A lone histidine, set in a helix, marks this site on an XRE-family helix-turn-helix domain from a Thermomonosporaceae DNA-binding transcriptional regulator. The binder is an antibody Fv with a heavy chain (HC) and a light chain (LC), numbered sequentially along each chain. Every structure and effect on binding described here comes from computation, not experiment.

Target sequence: MAGNDSRSRPPRDFVIDGAWPHATLTDHHGAHVAQRLARRLAQAMAEQGLSANRLAHDSGVNRQTIANVLAGAVWPDLLTIAKLERALACHLWPAHQHTR

Starting design: VH: EVQLVESGAEVKKPGASVKVSCKASGYDFTIDDIHWVRQAPGQRLEWMGWIDPVIGITKYSQKFQDRVTITRDTSASTAYMELSSLRSEDTAIYYCARERVLGFDYLTGTWKPAIDYWGQGTLVTVSS VL: QSALTQPASVSGSPGQSITISCTGTSSDVGNLEDVSWFQQHPGKAPKLMLYDVSKRPSGVSSRFSGSKSGNTASLTISGLQAEDEADYYCSSTANRYAYVFGGGTKLTVL

This is the structural model for those sequences.
């Protein structure tokens, strides 16, 4: 289950133009983070040749949760992100950027 | 009720291509992988490849990778397998099959996918 | 040679128990942890009987059981019935998330 942000308004509801996960979003930081995470997850899966079924096996994250994170249907919680990052051996959370 | 309905039987000449469809219903097509497996008359099952319908990733058997293409149309809940440069040895029944996560093993902490449902099969006959 | 080896045939009498083996013959199938077993009657699509070595999907009789020791998985059918006469295939994932079937075993019930 997603953490405190598992309300009825999932990340994809913040799209104002285009299509998830490459959409223009409202000014909502969490939704921007969720979209970047979904893109990084899809890219890591494609680069490693992993289906969501195989990633579920390797990570212990439920297959439906993986599909929902990719689709922007849920707010992923920290445990979900940690399990996926460990299984993929890569970072999914966008790097913090200091001001420029 | 889960169904995987394949397209009808085909007769092809050597050198042609065939494209078999597999229409899914009764479940969310986007959450399970689709495998393609063939069986020549009197022969063993032979895995050809799979596709993840969400992001379109495929894996092909080394034997078929130069001739097989697996695709999907998520809006139609349909997977496709195309085999090119057909030979008489490609005469077989071609099955699509769903691989689903069926359970969680608390001893290992892992989710367990398996092929749990098969289409009815499509006979492809390759003859002169 | 297949990466999963099965005997070509086995036979038994009604009421007996029989065991069908599935042995990994290459490093490509070092993941025998996820062995599945399929039953196929003539002219029919295969049916999943066991997955993850020993787990039964809903609707499969408890007469079907599975185990693994080393590189060999086993399907055991107890209380053998005429309807069990079929071809049986094991399967496993292989390296780089490929998939493989064994050569199949014809079970004859005498």
């Amino acid at each position: 289950m997603a953490g405190n942000d598992s309300r009825s308004r999932p990340p994809r509801d913040f799209v104002i133009d285009g299509a998830w996960p490459h959409a223009t979003l409202t000014d909502h930081h969490g939704a921007h983070v969720a979209q970047r995470l979904a893109r990084r997850l899809a890219q890591a899966m494609a680069e490693q040749g992993l289906s969501a079924n195989r990633l579920a096996h390797d990570s212990g994250v439920n297959r439906q949760t993986i599909a929902n994170v990719l689709a922007g249907a849920v707010w992923p919680d920290l445990l979900t992100i940690a399990k996926l990052e460990r299984a993929l051996a890569c970072h999914l959370w966008p790097a913090h950027q200091h001001t420029r | 009720e889960v169904q995987l309905v394949e397209s009808g039987a085909e007769v092809k000449k050597p050198g042609a291509s065939v494209k078999v469809s597999c229409k899914a219903s009764g479940y969310d097509f986007t959450i399970d992988d689709i495998h393609w497996v063939r069986q020549a008359p009197g022969q063993r099952l032979e895995w050809m490849g799979w596709i993840d319908p969400v992001i379109g990733i495929t894996k092909y058997s080394q034997k078929f990778q130069d001739r097989v293409t697996i695709t999907r149309d998520t809006s139609a809940s349909t997977a496709y397998m195309e085999l090119s440069s057909l030979r008489s040895e490609d005469t077989a029944i071609y099955y699509c099959a769903r691989e689903r996560v069926l359970g969680f093993d608390y001893l290992t902490g892992t989710w367990k996918p398996a092929i749990d449902y098969w289409g009815q099969g499509t006979l492809v006959t390759v003859s002169s | 040679q297949s990466a999963l080896t099965q005997p070509a045939s086995v036979s038994g009498s009604p009421g007996q128990s029989i065991t069908i083996s599935c042995t990994g013959t290459s490093s490509d199938v070092g993941n025998l942890e996820d062995v599945s077993w399929f039953q196929q009657h003539p002219g029919k699509a295969p049916k999943l009987m066991l997955y993850d070595v020993s787990k039964r999907p809903s609707g499969v009789s408890s007469r079907f059981s599975g185990s693994k020791s080393g590189n060999t998985a086993s399907l055991t059918i107890s209380g053998l019935q005429a309807e069990d006469e079929a071809d049986y295939y094991c399967s496993s994932t292989a390296n780089r998330y490929a998939y493989v079937f064994g050569g199949g075993t014809k079970l004859t019930v005498l």

Each variant is compared with the parent sequence, the best design up to that point.

## HC I57Y with LC Y99E

Does the variant combining HC I57Y and LC Y99E gain or lose affinity for the target?

Prediction: It loses affinity. In the parent, HC I57 in CDR-H2 rests against target A46 and G49, while LC Y99 in CDR-L3 grazes target R54. The variant has no reliable pose. Tyrosine may be too bulky for that shallow patch, but neither replacement can be blamed individually.

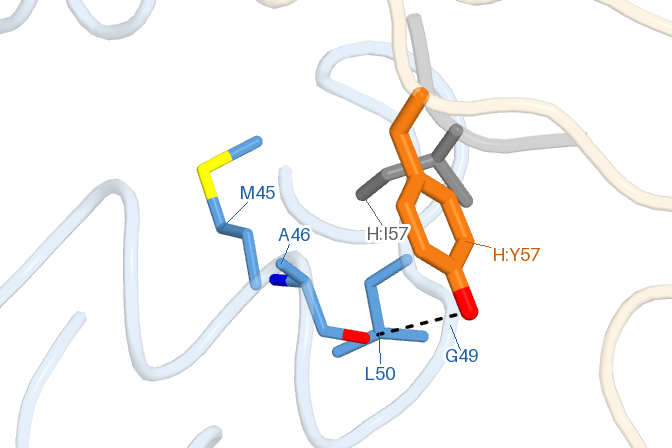
HC I57Y near target M45, A46, G49 and L50, with the old side chain gray, the new one orange and target residues blue. Here and below, any dashes link polar atoms that lie close in one sampled model; the text follows the consensus of the predictions, so the two can differ.

## HC D32I

True or false: HC D32I changes binding very little.

Prediction: False; binding deteriorates. HC D32 in CDR-H1 only brushes target N53 and R63, and the isoleucine variant cannot be placed with confidence. A hydrophobic side chain may suit these polar neighbours less well than an acid.

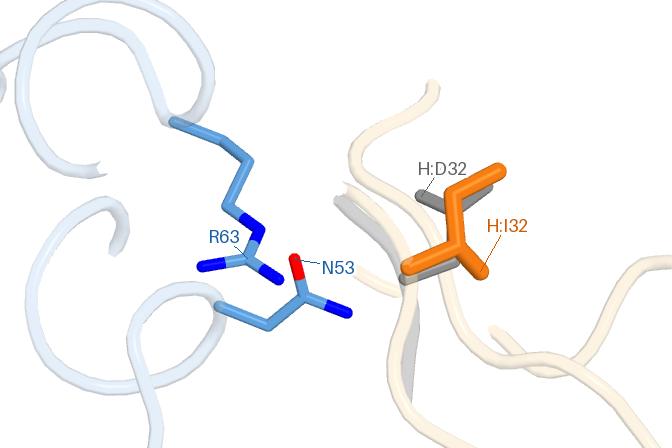
HC D32I laid onto the parent's pose, with target N53 and R63.

## HC W111T

Could you tell me whether HC W111T makes this a weaker binder?

Prediction: Yes, a weaker binder. HC W111 in CDR-H3 spreads across target A56, G60, V61 and N62 and hydrogen-bonds to the G60 backbone. The variant's pose is uncertain, but threonine is probably too small to cover this surface.

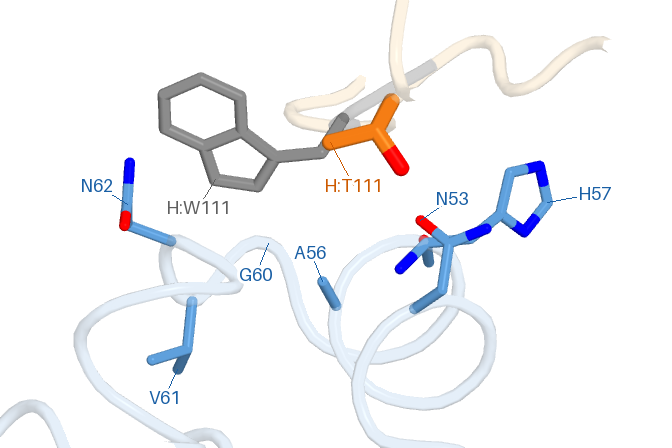
HC W111T with target A56, H57, G60, V61 and N62.

## HC F104L

Explain whether the HC F104L variant gains or loses affinity.

Prediction: It loses affinity. HC F104 in CDR-H3 makes only glancing contact with target G60, and no dependable pose emerges with leucine. So small a contact hardly explains the loss; the ring may instead support its own loop.

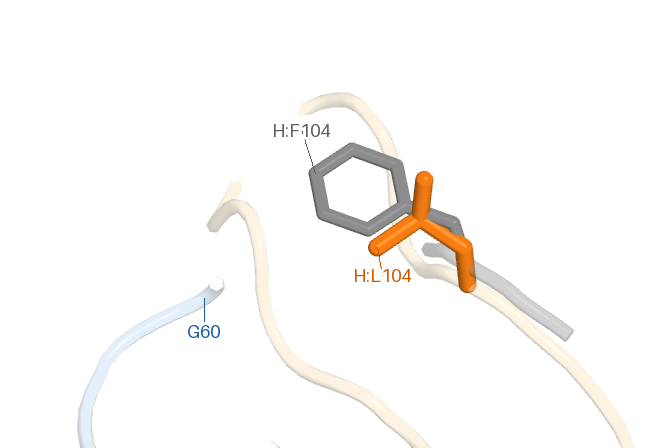
HC F104L beside target G60.

## HC W111Y

True or false: HC W111Y has little effect on binding.

Prediction: False; binding deteriorates, and the variant's placement is unresolved. Tyrosine is aromatic, but has a smaller face and holds its hydrogen-bond donor elsewhere. With threonine also losing, the target patch around G60 seems to favor tryptophan's particular shape.

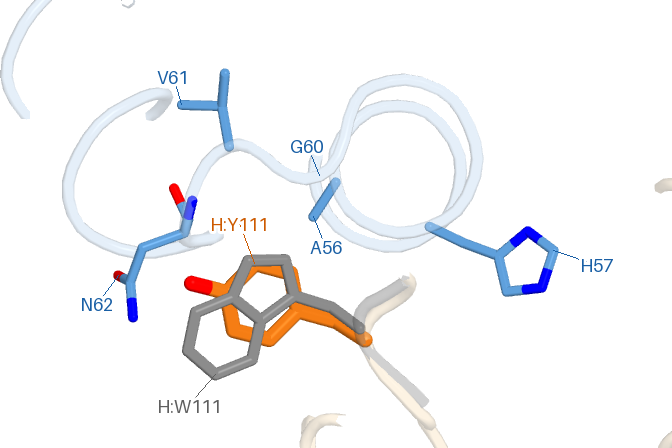
HC W111Y with target A56, H57, G60, V61 and N62.

## HC G109E

I was wondering whether HC G109E weakens the binder.

Prediction: Not weaker; stronger, in fact. Glycine and glutamate alike barely reach target G60 from this CDR-H3 position. Elsewhere, HC W50 gains packing against target G49 and L50. The benefit may be indirect, since replacing glycine restricts a loop's flexibility. This variant becomes the parent sequence.

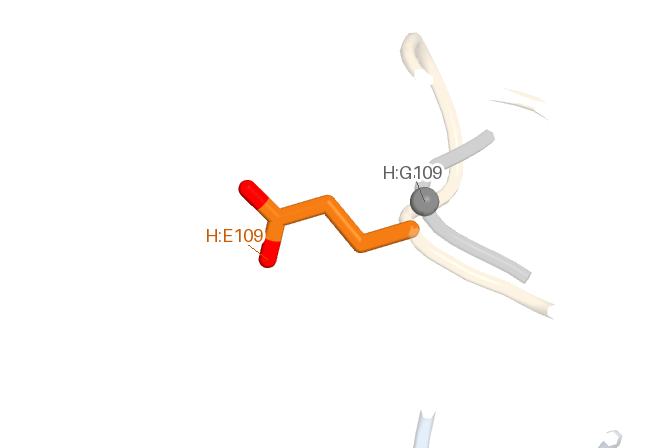
HC G109E, with no target residue close enough to draw.

## HC F104V

Does the HC F104V variant gain or lose affinity?

Prediction: It loses a great deal of affinity. HC F104 still only skims target G60, and the valine variant has no trustworthy pose. Both aliphatic replacements lose, which suggests that the ring matters for something beyond direct contact.

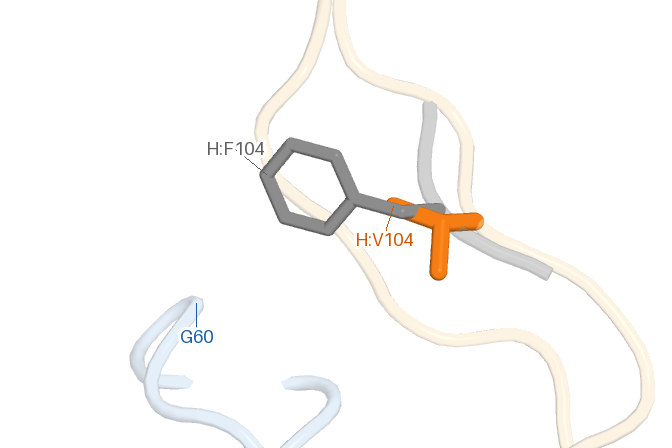
HC F104V beside target G60.

## HC I55W

True or false: binding is nearly unchanged by HC I55W.

Prediction: False; binding deteriorates. HC I55 in CDR-H2 makes a compact hydrophobic contact with target M45. Where the tryptophan variant sits is unclear, but its larger side chain may crowd that helix.

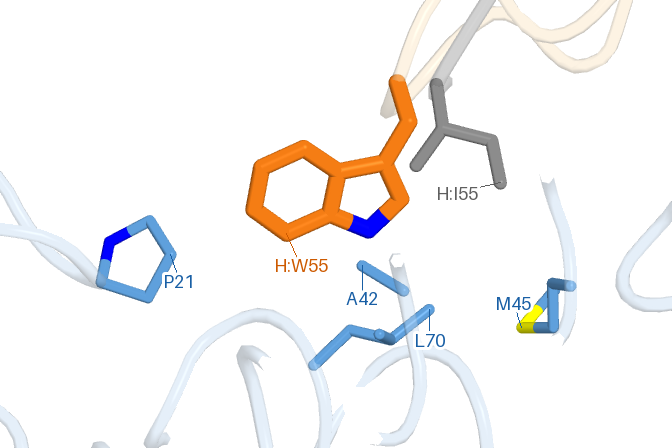
HC I55W with target P21, A42, M45 and L70.

## HC E99S

Might HC E99S make this a weaker binder?

Prediction: Yes, a much weaker one. In the parent, HC E99 in CDR-H3 hydrogen-bonds through its backbone to target N53. Serine could in principle do the same, yet the variant has no convincing pose. Glutamate's reach and charge may matter near target R54, its salt-bridge partner in the starting design.

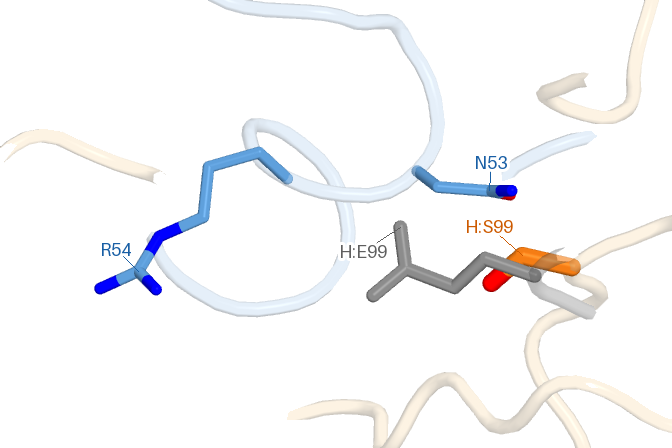
HC E99S with target N53 and R54.

## HC T110S

Explain whether the HC T110S variant gains or loses affinity.

Prediction: It gains affinity. Threonine at this CDR-H3 position leans on target H57, whereas serine hydrogen-bonds to both its backbone and its side chain. Removing the methyl group may let the hydroxyl settle into place. HC W50 loses its packing on target G49 and L50, so those contacts appear dispensable. HC T110S is carried forward.

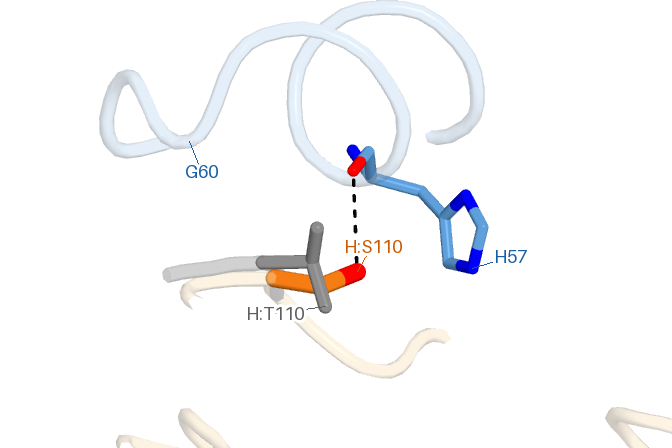
HC T110S with target H57 and G60.

## HC V101W

True or false: HC V101W makes little difference to binding.

Prediction: False; binding deteriorates sharply. HC V101 in CDR-H3 lies against target R63 in the parent, and the variant cannot be positioned reliably. There is probably too little room here for an indole ring.

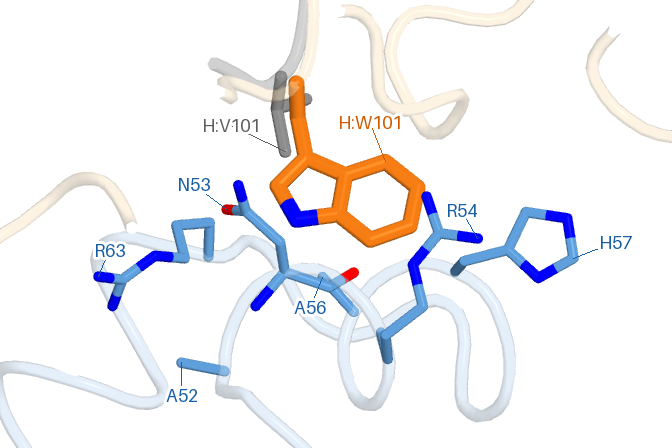
HC V101W laid onto the parent's pose, with target A52, N53, R54, A56, H57 and R63.

## HC I31G

Can you tell me whether HC I31G weakens the binder?

Prediction: No, it makes it stronger. This CDR-H1 position hydrogen-bonds to target R63 through its backbone, so glycine keeps the bond. The only contact lost is between HC I57 and target G49. The contacts do not explain the gain, though glycine may ease the loop's fit around the arginine. The replacement joins the parent sequence.

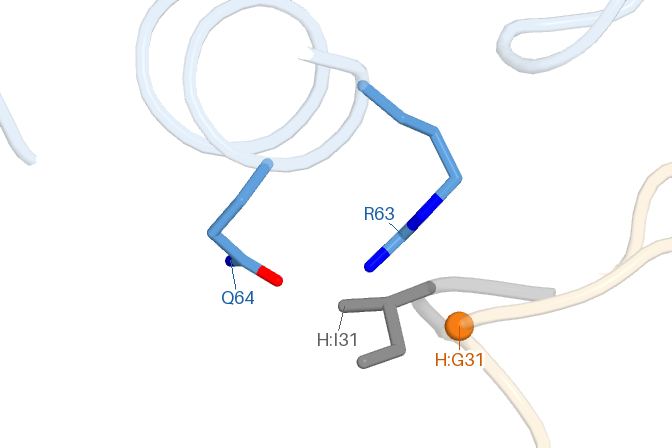
HC I31G with target R63 and Q64.

## HC V54L with HC F104Y

Does the variant combining HC V54L and HC F104Y gain or lose affinity?

Prediction: It gains affinity. In CDR-H2, valine scarcely meets target L70, while the longer leucine packs against target A67. HC Y104 keeps an aromatic ring and the faint contact with target G60, and HC I57 regains target G49. Better hydrophobic packing is a plausible cause, but neither replacement is tested alone. Both are kept.

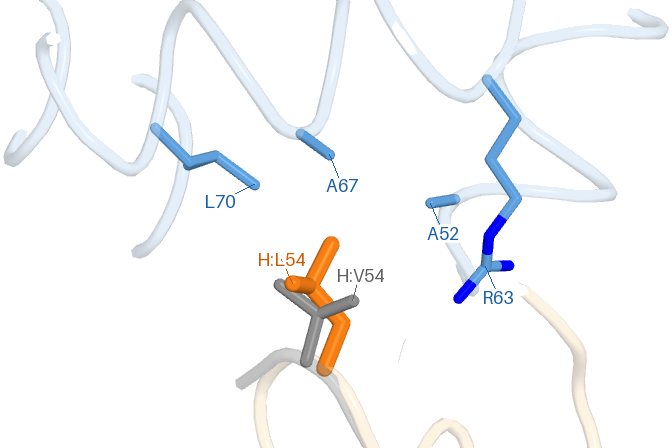
HC V54L with target A52, R63, A67 and L70.

## HC P113A

True or false: HC P113A changes binding very little.

Prediction: True. Proline at this CDR-H3 position touches target N53 and H57; alanine keeps only N53. HC S110 trades its hydrogen bonds to target H57 for packing, and HC E99 loses its side-chain bond to target N53. These bonds may therefore be less decisive than they look. The parent retains proline.

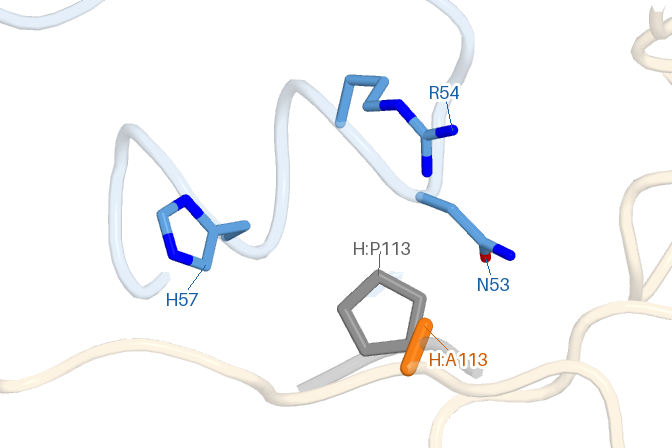
HC P113A with target N53, R54 and H57.

## HC G31I

I was wondering whether HC G31I gives a weaker binder.

Prediction: Yes, a weaker binder. Isoleucine preserves the backbone bond to target R63 and adds packing on target Q64, but HC I57 loses target G49 and HC E99 loses its side-chain bond to target N53. The added bulk may shift the fit. Glycine is favored in both backgrounds and stays.

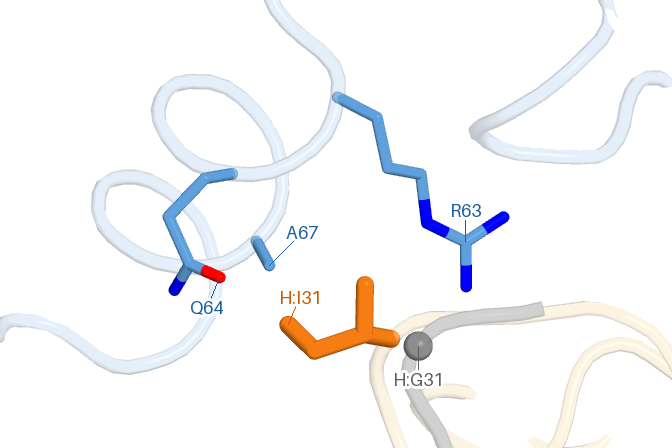
HC G31I with target R63, Q64 and A67.

## HC D33N

Explain whether the HC D33N variant gains or loses affinity.

Prediction: Neither; affinity is conserved. Both side chains at this CDR-H1 position hydrogen-bond to target S51 and pack against N53. Aspartate's salt bridge with target R63 becomes a hydrogen bond with asparagine, suggesting that polar geometry matters more here than charge. The parent keeps aspartate.

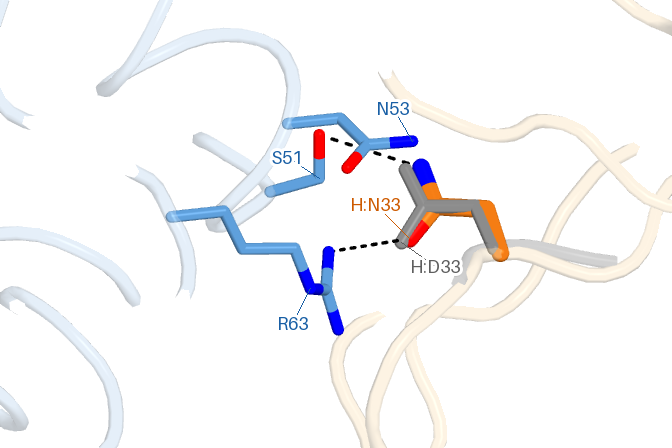
HC D33N with target S51, N53 and R63.

## What this target wants

The best design carries HC I31G, V54L, F104Y, G109E and T110S, with the LC unchanged. It has a confidently modelled interface and is predicted to bind far better than the starting design.

Final design: VH: EVQLVESGAEVKKPGASVKVSCKASGYDFTGDDIHWVRQAPGQRLEWMGWIDPLIGITKYSQKFQDRVTITRDTSASTAYMELSSLRSEDTAIYYCARERVLGYDYLTESWKPAIDYWGQGTLVTVSS VL: QSALTQPASVSGSPGQSITISCTGTSSDVGNLEDVSWFQQHPGKAPKLMLYDVSKRPSGVSSRFSGSKSGNTASLTISGLQAEDEADYYCSSTANRYAYVFGGGTKLTVL

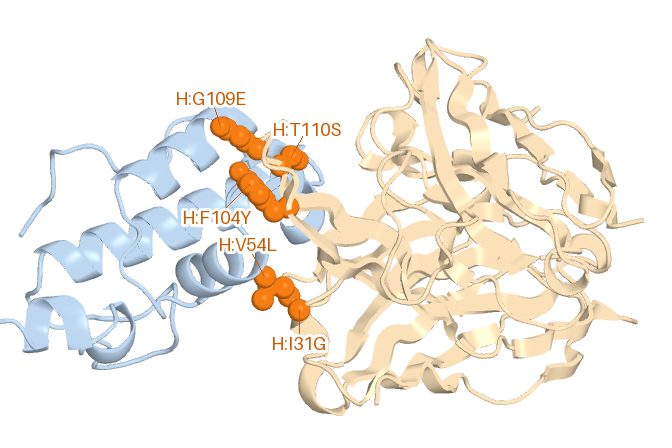
The final complex, with the target pale blue, the binder pale orange and side chains that differ from the start as orange spheres.

The predictions favor a polar centre. Target R63 meets the backbones of HC T30 and G31 and the acids HC D33 and D52, although asparagine serves equally at HC 33. HC E99 hydrogen-bonds to target N53, LC D34 pairs with target R54, and LC Y97 packs on target L50 and R54 while bonding to D58.

On one flank, they favor tryptophan at HC 111 over the target's G60 loop and a small hydroxyl at HC 110 beside target H57. Glutamate is preferred to glycine at HC 109, an aromatic ring suits HC 104, and proline or alanine serves at HC 113. On the other flank, medium-sized aliphatic side chains at HC 54, 55 and 57 cover target A67, M45, A46 and G49.

The predictions argue against tryptophan at HC 55 or 101, isoleucine at HC 31 or 32, and the pairing of HC I57Y with LC Y99E. They also discourage shrinking HC E99, W111 or the ring at HC 104.